The target is an aryl-sulfate sulfotransferase from Azospirillum.

Target sequence: MKTNTSAVVFALDGRRITVELEEEFWEALRDVAARQNTDLATLVEQLNRRRGADSLTTALRMFAIAYYRSAVEAQEAGAILLRAN

Starting binder sequence: EKILKKILRDAAKKAAKMNVGSNVELAERFEKVAKEGYKKWREEYGVNDPELEDYFNKLVEVVTVKFYKRVFNEGLTVAEGKEALAEIVEDL

The two are predicted to dock like this:
Amino acid sequence: MKTNTSAVVFALDGRRITVELEEEFWEALRDVAARQNTDLATLVEQLNRRRGADSLTTALRMFAIAYYRSAVEAQEAGAILLRAN
Amino acid sequence: EKILKKILRDAAKKAAKMNVGSNVELAERFEKVAKEGYKKWREEYGVNDPELEDYFNKLVEVVTVKFYKRVFNEGLTVAEGKEALAEIVEDL
């Protein structure tokens, strides 16, 4: 019942940084990167620059959840408008 | 570990019985109930283990991202979302 983590290495701020994250979140982030026509490394670098006080892993998880939450919200809003017609 | 899954399973069942108007609301209710269930459990048994609590919170986050991704990708109704949530918890 335990989620598996895996480590991916990135070049961030001129250094090699190892990031450990649950595989489910890596899958989500790779999907987001693909949907945005970019790659995982670019997405991670952008989130690292924008994370503020949060740890990088916290920022990555929060972004993945927020991305898909917003996608579901938009989908549900569209369905409501169609039914109102 | 087995108790954590039971807490999550009970939370999914309870959230599914709630009158929710959207899958976003369903997921928010699930998270709230799950965290309350963990808190009640740790207080009942005198558990003070920050690493275990962090692990439980990460399990909730994993369920949440899998749930939203599945709802979006498959275009699930709320009724289908309730079933998907239970399946995701069982597959942990």

All structures and effects on binding described here are computed predictions, not measurements.

## Mutant 1: positions 65 and 92

The starting binder is the first template. Substituting V to F at position 65 in helix 3 and L to W at position 92, the C-terminus, gives a mutant that ranks far worse. F65 keeps valine's contacts with target F25, A64 and I65 and spreads onto E24, A28 and Y68, while binder E61 loses target F25 and binder V62 loses target E24. Residue 92 moves from target M1 to T3, and binder K5 also leaves M1. The rings may displace their neighbours, but their effects cannot be separated here.

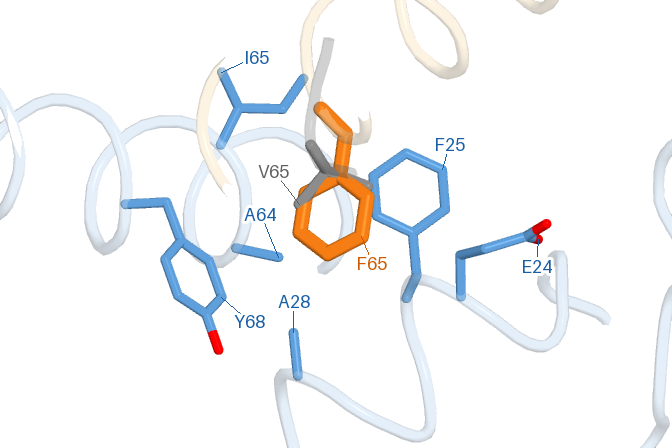
V to F at binder position 65, with the old side chain in gray, the new one in orange, and target residues including F25, A64 and I65 in blue. In every panel, a dashed line is a polar contact in that particular model; the text counts only contacts that most of the models share.

## Mutant 2: position 65

V to Y at position 65, on its own, is predicted to be deleterious. Tyrosine stays against target F25 but trades A64 and I65 for E24, A28 and Y68. Binder K5, E61 and V62 lose target M1, F25 and T3, respectively. The ring seems too large for the space valine fills, and the template keeps V65.

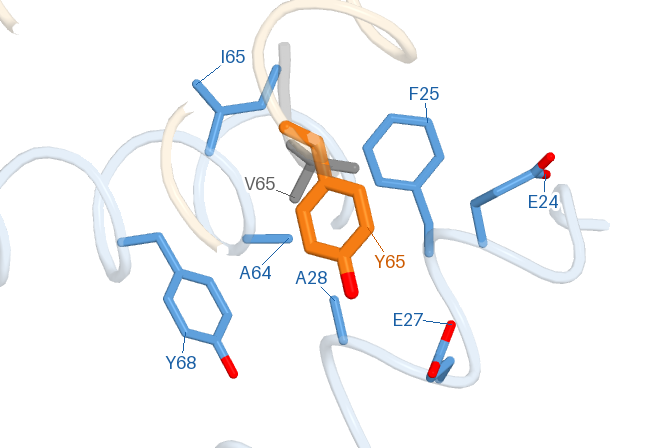
V to Y at binder position 65, with target E24, F25, A28, A64, I65 and Y68.

## Mutant 3: positions 24 and 58

With V to D at position 24 in helix 2 and K to H at position 58 in helix 3, predicted affinity decreases. Binder V24 rests on target R69, V72 and E73; aspartate retains only E73, bringing two negative charges together. H58 replaces lysine's like-charge approach to target R61 with a hydrogen bond, and binder V62 loses target T3. The aspartate looks the likelier cause, though neither substitution is tested alone.

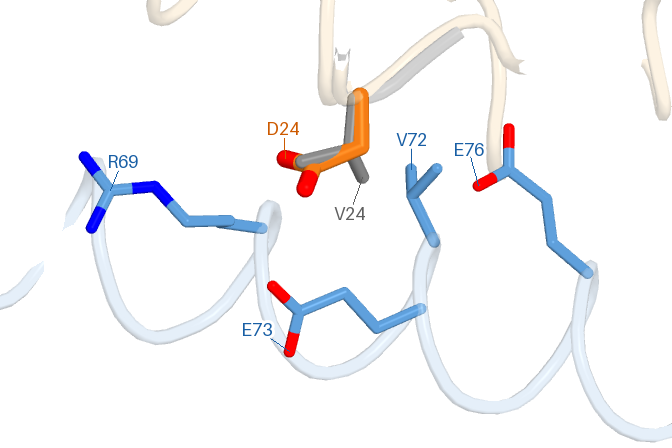
V to D at binder position 24, with target R69, V72, E73 and E76.

## Mutant 4: position 23

N to Y at position 23 in helix 2 ranks worse than the template. The backbone hydrogen bond to target E76 survives, and the ring adds packing against target V72 and E76. However, binder V24 loses target V72, binder V62 loses target F25, and binder F72 loses its backbone hydrogen bond to target Q75. The added packing apparently comes at the expense of the wider fit.

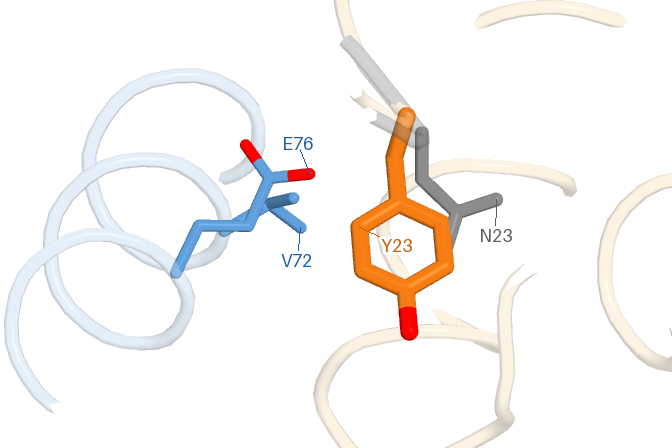
N to Y at binder position 23, beside target V72 and E76.

## Mutant 5: positions 58 and 62

With K to R at position 58 and V to I at position 62, both in helix 3, predicted affinity increases. R58 still lies against the like-charged target R61, but it also reaches target E22 and forms a salt bridge. I62 keeps valine's contacts with target T3, E22 and E24 and gives up F25. The salt bridge is a plausible source of the gain, although the result belongs to the pair. This mutant becomes the template.

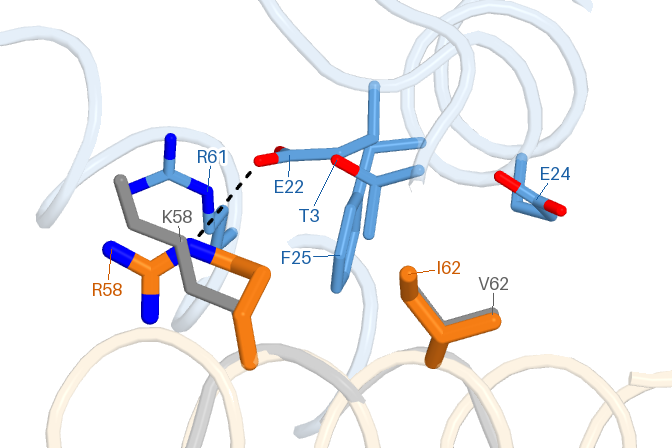
K to R at binder position 58 and V to I at position 62, with target T3, E22, E24, F25 and R61.

## Mutant 6: position 92

L to Y at position 92 is predicted to be deleterious. Leucine and tyrosine both lie against target M1, and nothing else shifts, so the contacts do not explain the result. The template keeps L92.

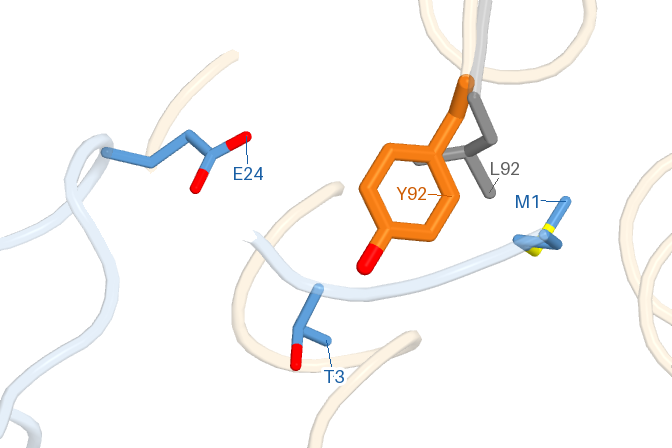
L to Y at binder position 92, with target M1, T3 and E24.

## Mutant 7: positions 58 and 92

Combining R to E at position 58 with L to W at position 92 sharply decreases predicted affinity. The charge reversal swaps partners: E58 forms a salt bridge with target R61 and now faces a like charge in target E22. W92 leaves target M1 and finds no stable partner, while binder I62 picks up target F25. Pairing with E22 may be worth more than pairing with R61, but the tryptophan could also account for the drop.

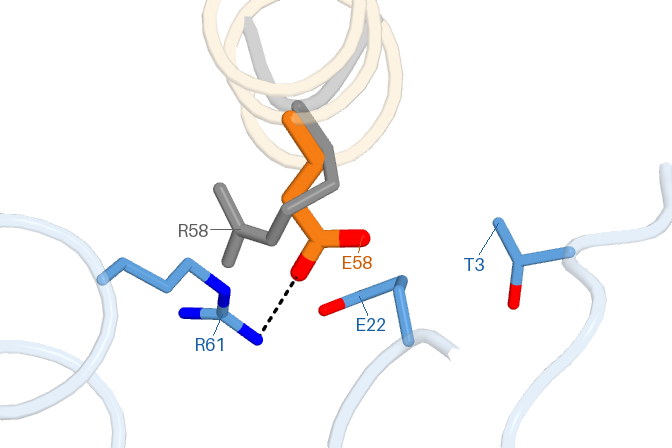
R to E at binder position 58, with target T3, E22 and R61.

## Mutant 8: positions 22 and 65

S to N at position 22, in the loop before helix 2, together with V to I at position 65, is predicted to be neutral. N22 settles against target E76, which serine only grazes. The isoleucine preserves packing with target F25, A64 and I65 and adds A28 and Y68. A slightly larger branched aliphatic side chain appears to fit, but the extra contacts bring no net gain, and neither substitution is carried forward.

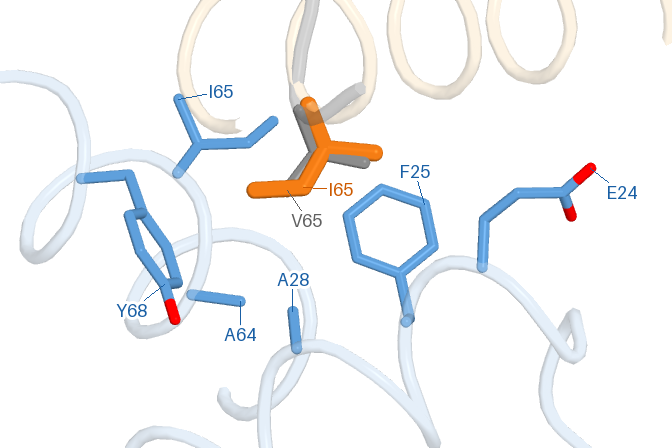
V to I at binder position 65, with target F25, A28, A64, I65 and Y68.

## Mutant 9: position 65

V to W at position 65 ranks far worse. Tryptophan abandons target F25, A64 and I65 and lies instead on E24, E27, A28 and Y68. Binder I62 exchanges target E22 for F25, and binder V24 and K66 lose target R69 and E24, respectively. As with the other aromatics here, excess bulk is the likely problem: the indole seems unable to sit where valine does.

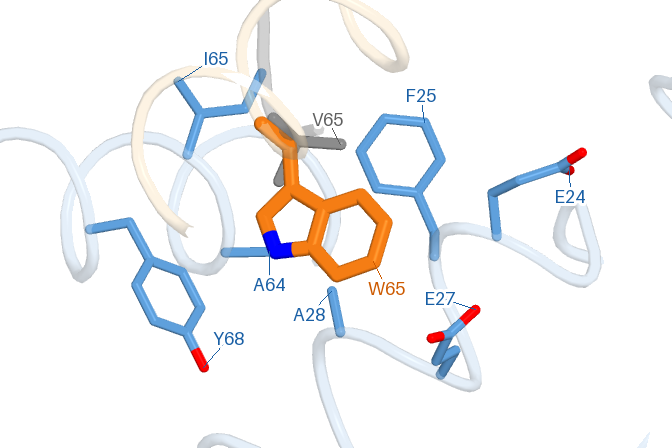
V to W at binder position 65, with target E24, F25, E27, A28, A64, I65 and Y68.

## Mutant 10: position 62

Predicted affinity decreases with I to Y at position 62. Tyrosine touches the same target residues as isoleucine, T3, E22 and E24, so the differences lie elsewhere. Binder R58 loses its packing against target E22, binder E61 loses target F25, and binder K69 moves its salt bridging from target D31 to E24 and E27. This suggests that the ring alters how helix 3 sits.

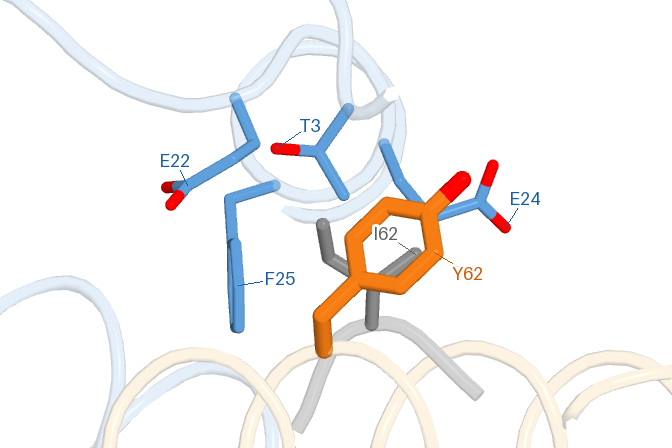
I to Y at binder position 62, with target T3, E22, E24 and F25.

## Mutant 11: position 1

E to S at position 1, the binder's N-terminus, is predicted to be beneficial. The substitution shortens the side chain and removes a negative charge, but both residues only brush target M1, and the contacts offer no explanation. S1 joins R58 and I62 in the template.

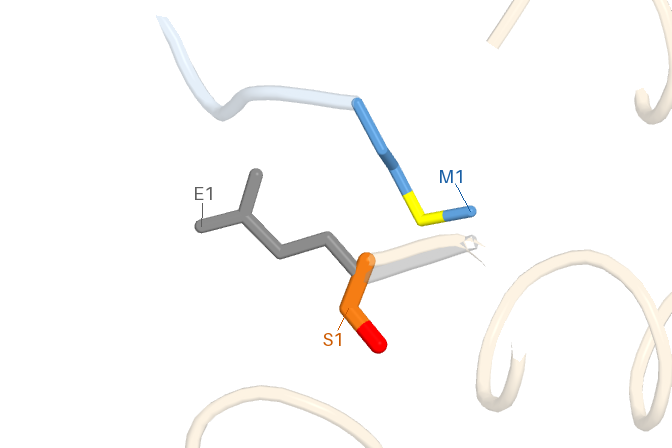
E to S at binder position 1, near target M1.

## Mutant 12: positions 5 and 24

A mutant with K to T at position 5 in helix 1 and V to Y at position 24 ranks about level with the template. T5 lacks lysine's contact with target M1. Y24 gives up target V72, keeps R69 and E73, and adds a hydrogen bond to E73 and a backbone hydrogen bond to E76. Gains and losses may cancel, or each may be small. The template is unchanged.

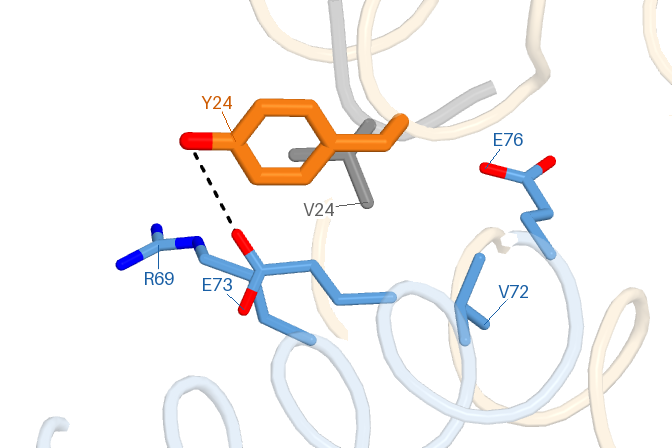
V to Y at binder position 24, with target R69, V72, E73 and E76.

## Mutant 13: positions 61 and 69

E to L at position 61 and K to R at position 69, both in helix 3, leave predicted affinity about the same. L61 stays on target F25 and I65 and exchanges M62 for R61. Binder R69 keeps target A28, Y68 and the D31 salt bridge, and adds a bridge to E27. Binder T64 gains target I65, while binder R58 loses its packing against target E22. An additional salt bridge evidently does not guarantee a better rank, and neither substitution is kept.

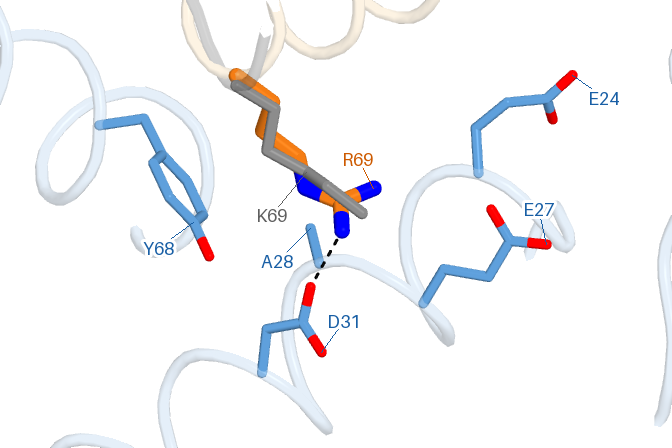
K to R at binder position 69, with target E27, A28, D31 and Y68.

## Mutant 14: position 59

L to Y at position 59 in helix 3 is predicted to be neutral. Leucine touches only target M1, whereas tyrosine covers M1, K2 and T3 and hydrogen bonds to the backbone of K2 and T3. Binder L4 gains target M1, and binder I62 loses target T3. The target's N-terminal loop may be too flexible to reward these extra contacts. L59 stays.

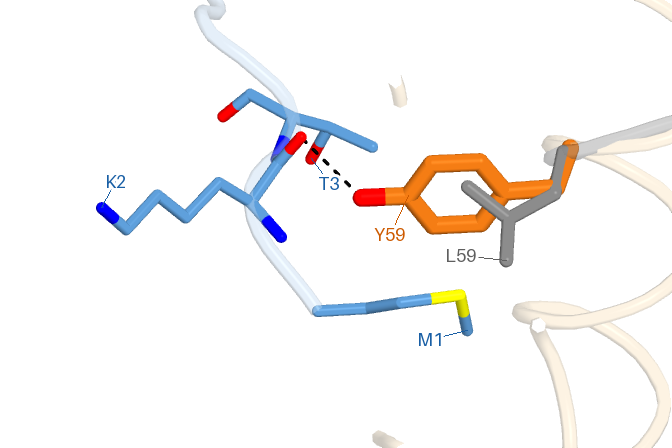
L to Y at binder position 59, with target M1, K2 and T3.

## Mutant 15: positions 5 and 72

K to V at position 5, paired with F to R at position 72 in helix 3, ranks worse. Binder F72 lies against target R35, Y68 and A71 and makes a backbone hydrogen bond to Q75. Arginine keeps Y68 and A71, loses that bond, and sets a positive charge near R35 where the ring had packed. V5 loses target M1. Repulsion from R35 is a reasonable explanation, though the pair does not isolate it.

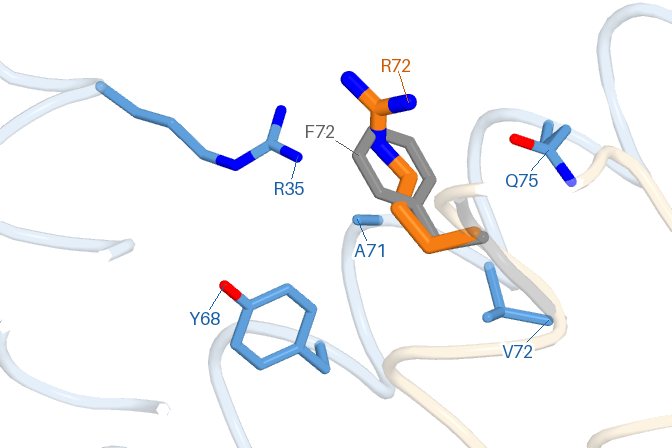
F to R at binder position 72, with target R35, Y68, A71 and Q75.

## Mutant 16: position 75

Predicted affinity holds steady with G to H at position 75, in the loop after helix 3. Glycine scarcely reaches target Q75, while histidine packs against it and forms a hydrogen bond. At the rim of the interface, such a bond may do little more than replace one to water. The template retains G75.

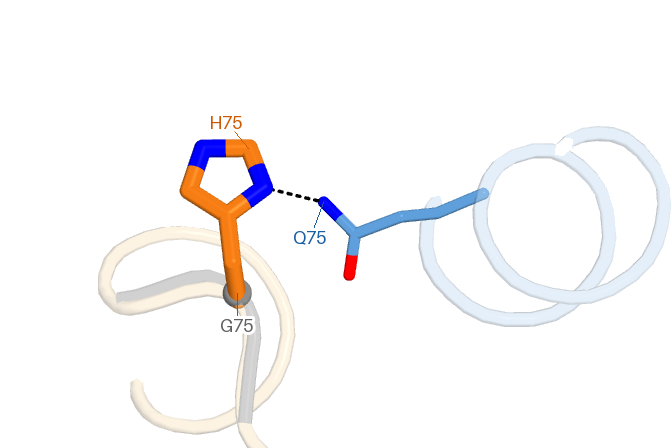
G to H at binder position 75, beside target Q75.

## Mutant 17: position 5

K to R at position 5 ranks about the same as the template and is not adopted. Arginine does not maintain lysine's contact with target M1, which gains binder L52 as a partner. The contact from position 5 thus appears dispensable, in line with the neutral mutant carrying T5.

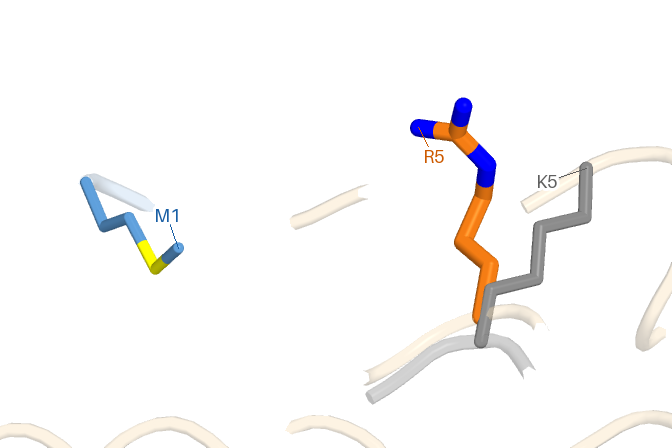
K to R at binder position 5, with target M1.

## Mutant 18: position 23

N to L at position 23 is predicted to be neutral, so N23 stays. Like tyrosine earlier, leucine preserves the backbone hydrogen bond to target E76 and adds packing with V72 and E76. It costs no contacts elsewhere, which may be why it is tolerated where the larger ring is not.

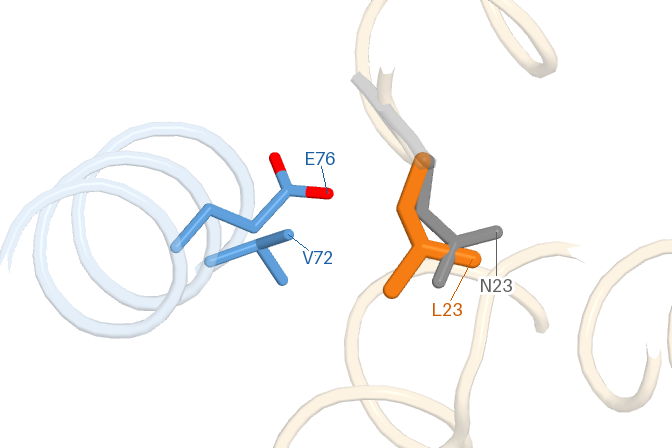
N to L at binder position 23, beside target V72 and E76.

## The best design and what the predictions favor

Mutant 11 is the best design overall and ranks far better than the start. It carries E to S at position 1, K to R at position 58 and V to I at position 62.

Final binder sequence: SKILKKILRDAAKKAAKMNVGSNVELAERFEKVAKEGYKKWREEYGVNDPELEDYFNRLVEIVTVKFYKRVFNEGLTVAEGKEALAEIVEDL

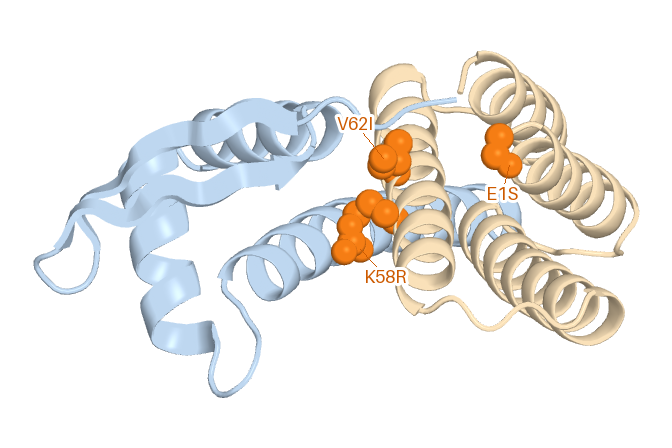
The final complex, with the target in pale blue, the binder in pale orange, and side chains that differ from the start as orange spheres.

The interface is predicted with confidence and rests mainly on binder helix 3. At its centre, the predictions favor a compact, branched hydrophobic residue at position 65, against target F25, A64 and I65: valine fits, and isoleucine appears tolerated. They also favor the combination of arginine at 58, bridging to target E22, and isoleucine at 62.

Further along, the best design has a positive residue at 69 for target D31 and an uncharged aromatic ring at 72 against target R35, Y68 and A71. Binder Y68 lies across target I65, Y68, R69 and V72, and binder K66, V71 and N73 meet target E24, V72 and R35, respectively; these positions are never varied. Helix 2 contributes a backbone hydrogen bond from position 23 to target E76 and packing from an uncharged residue at 24. Near target M1, serine is preferred to glutamate at 1, and leucine to tyrosine at 92, for reasons the contacts do not show.

The predictions disfavor aromatic residues at binder positions 65 and 92 and tyrosine at 23 and 62, though the evidence on F65 and W92 comes only from double mutants. With the same caveat, they argue against acidic residues at 24 and 58 and arginine at 72. Extra peripheral contacts from positions 59 and 75 bring no predicted gain, so preserving the close fit of helix 3 appears to matter more than enlarging the interface.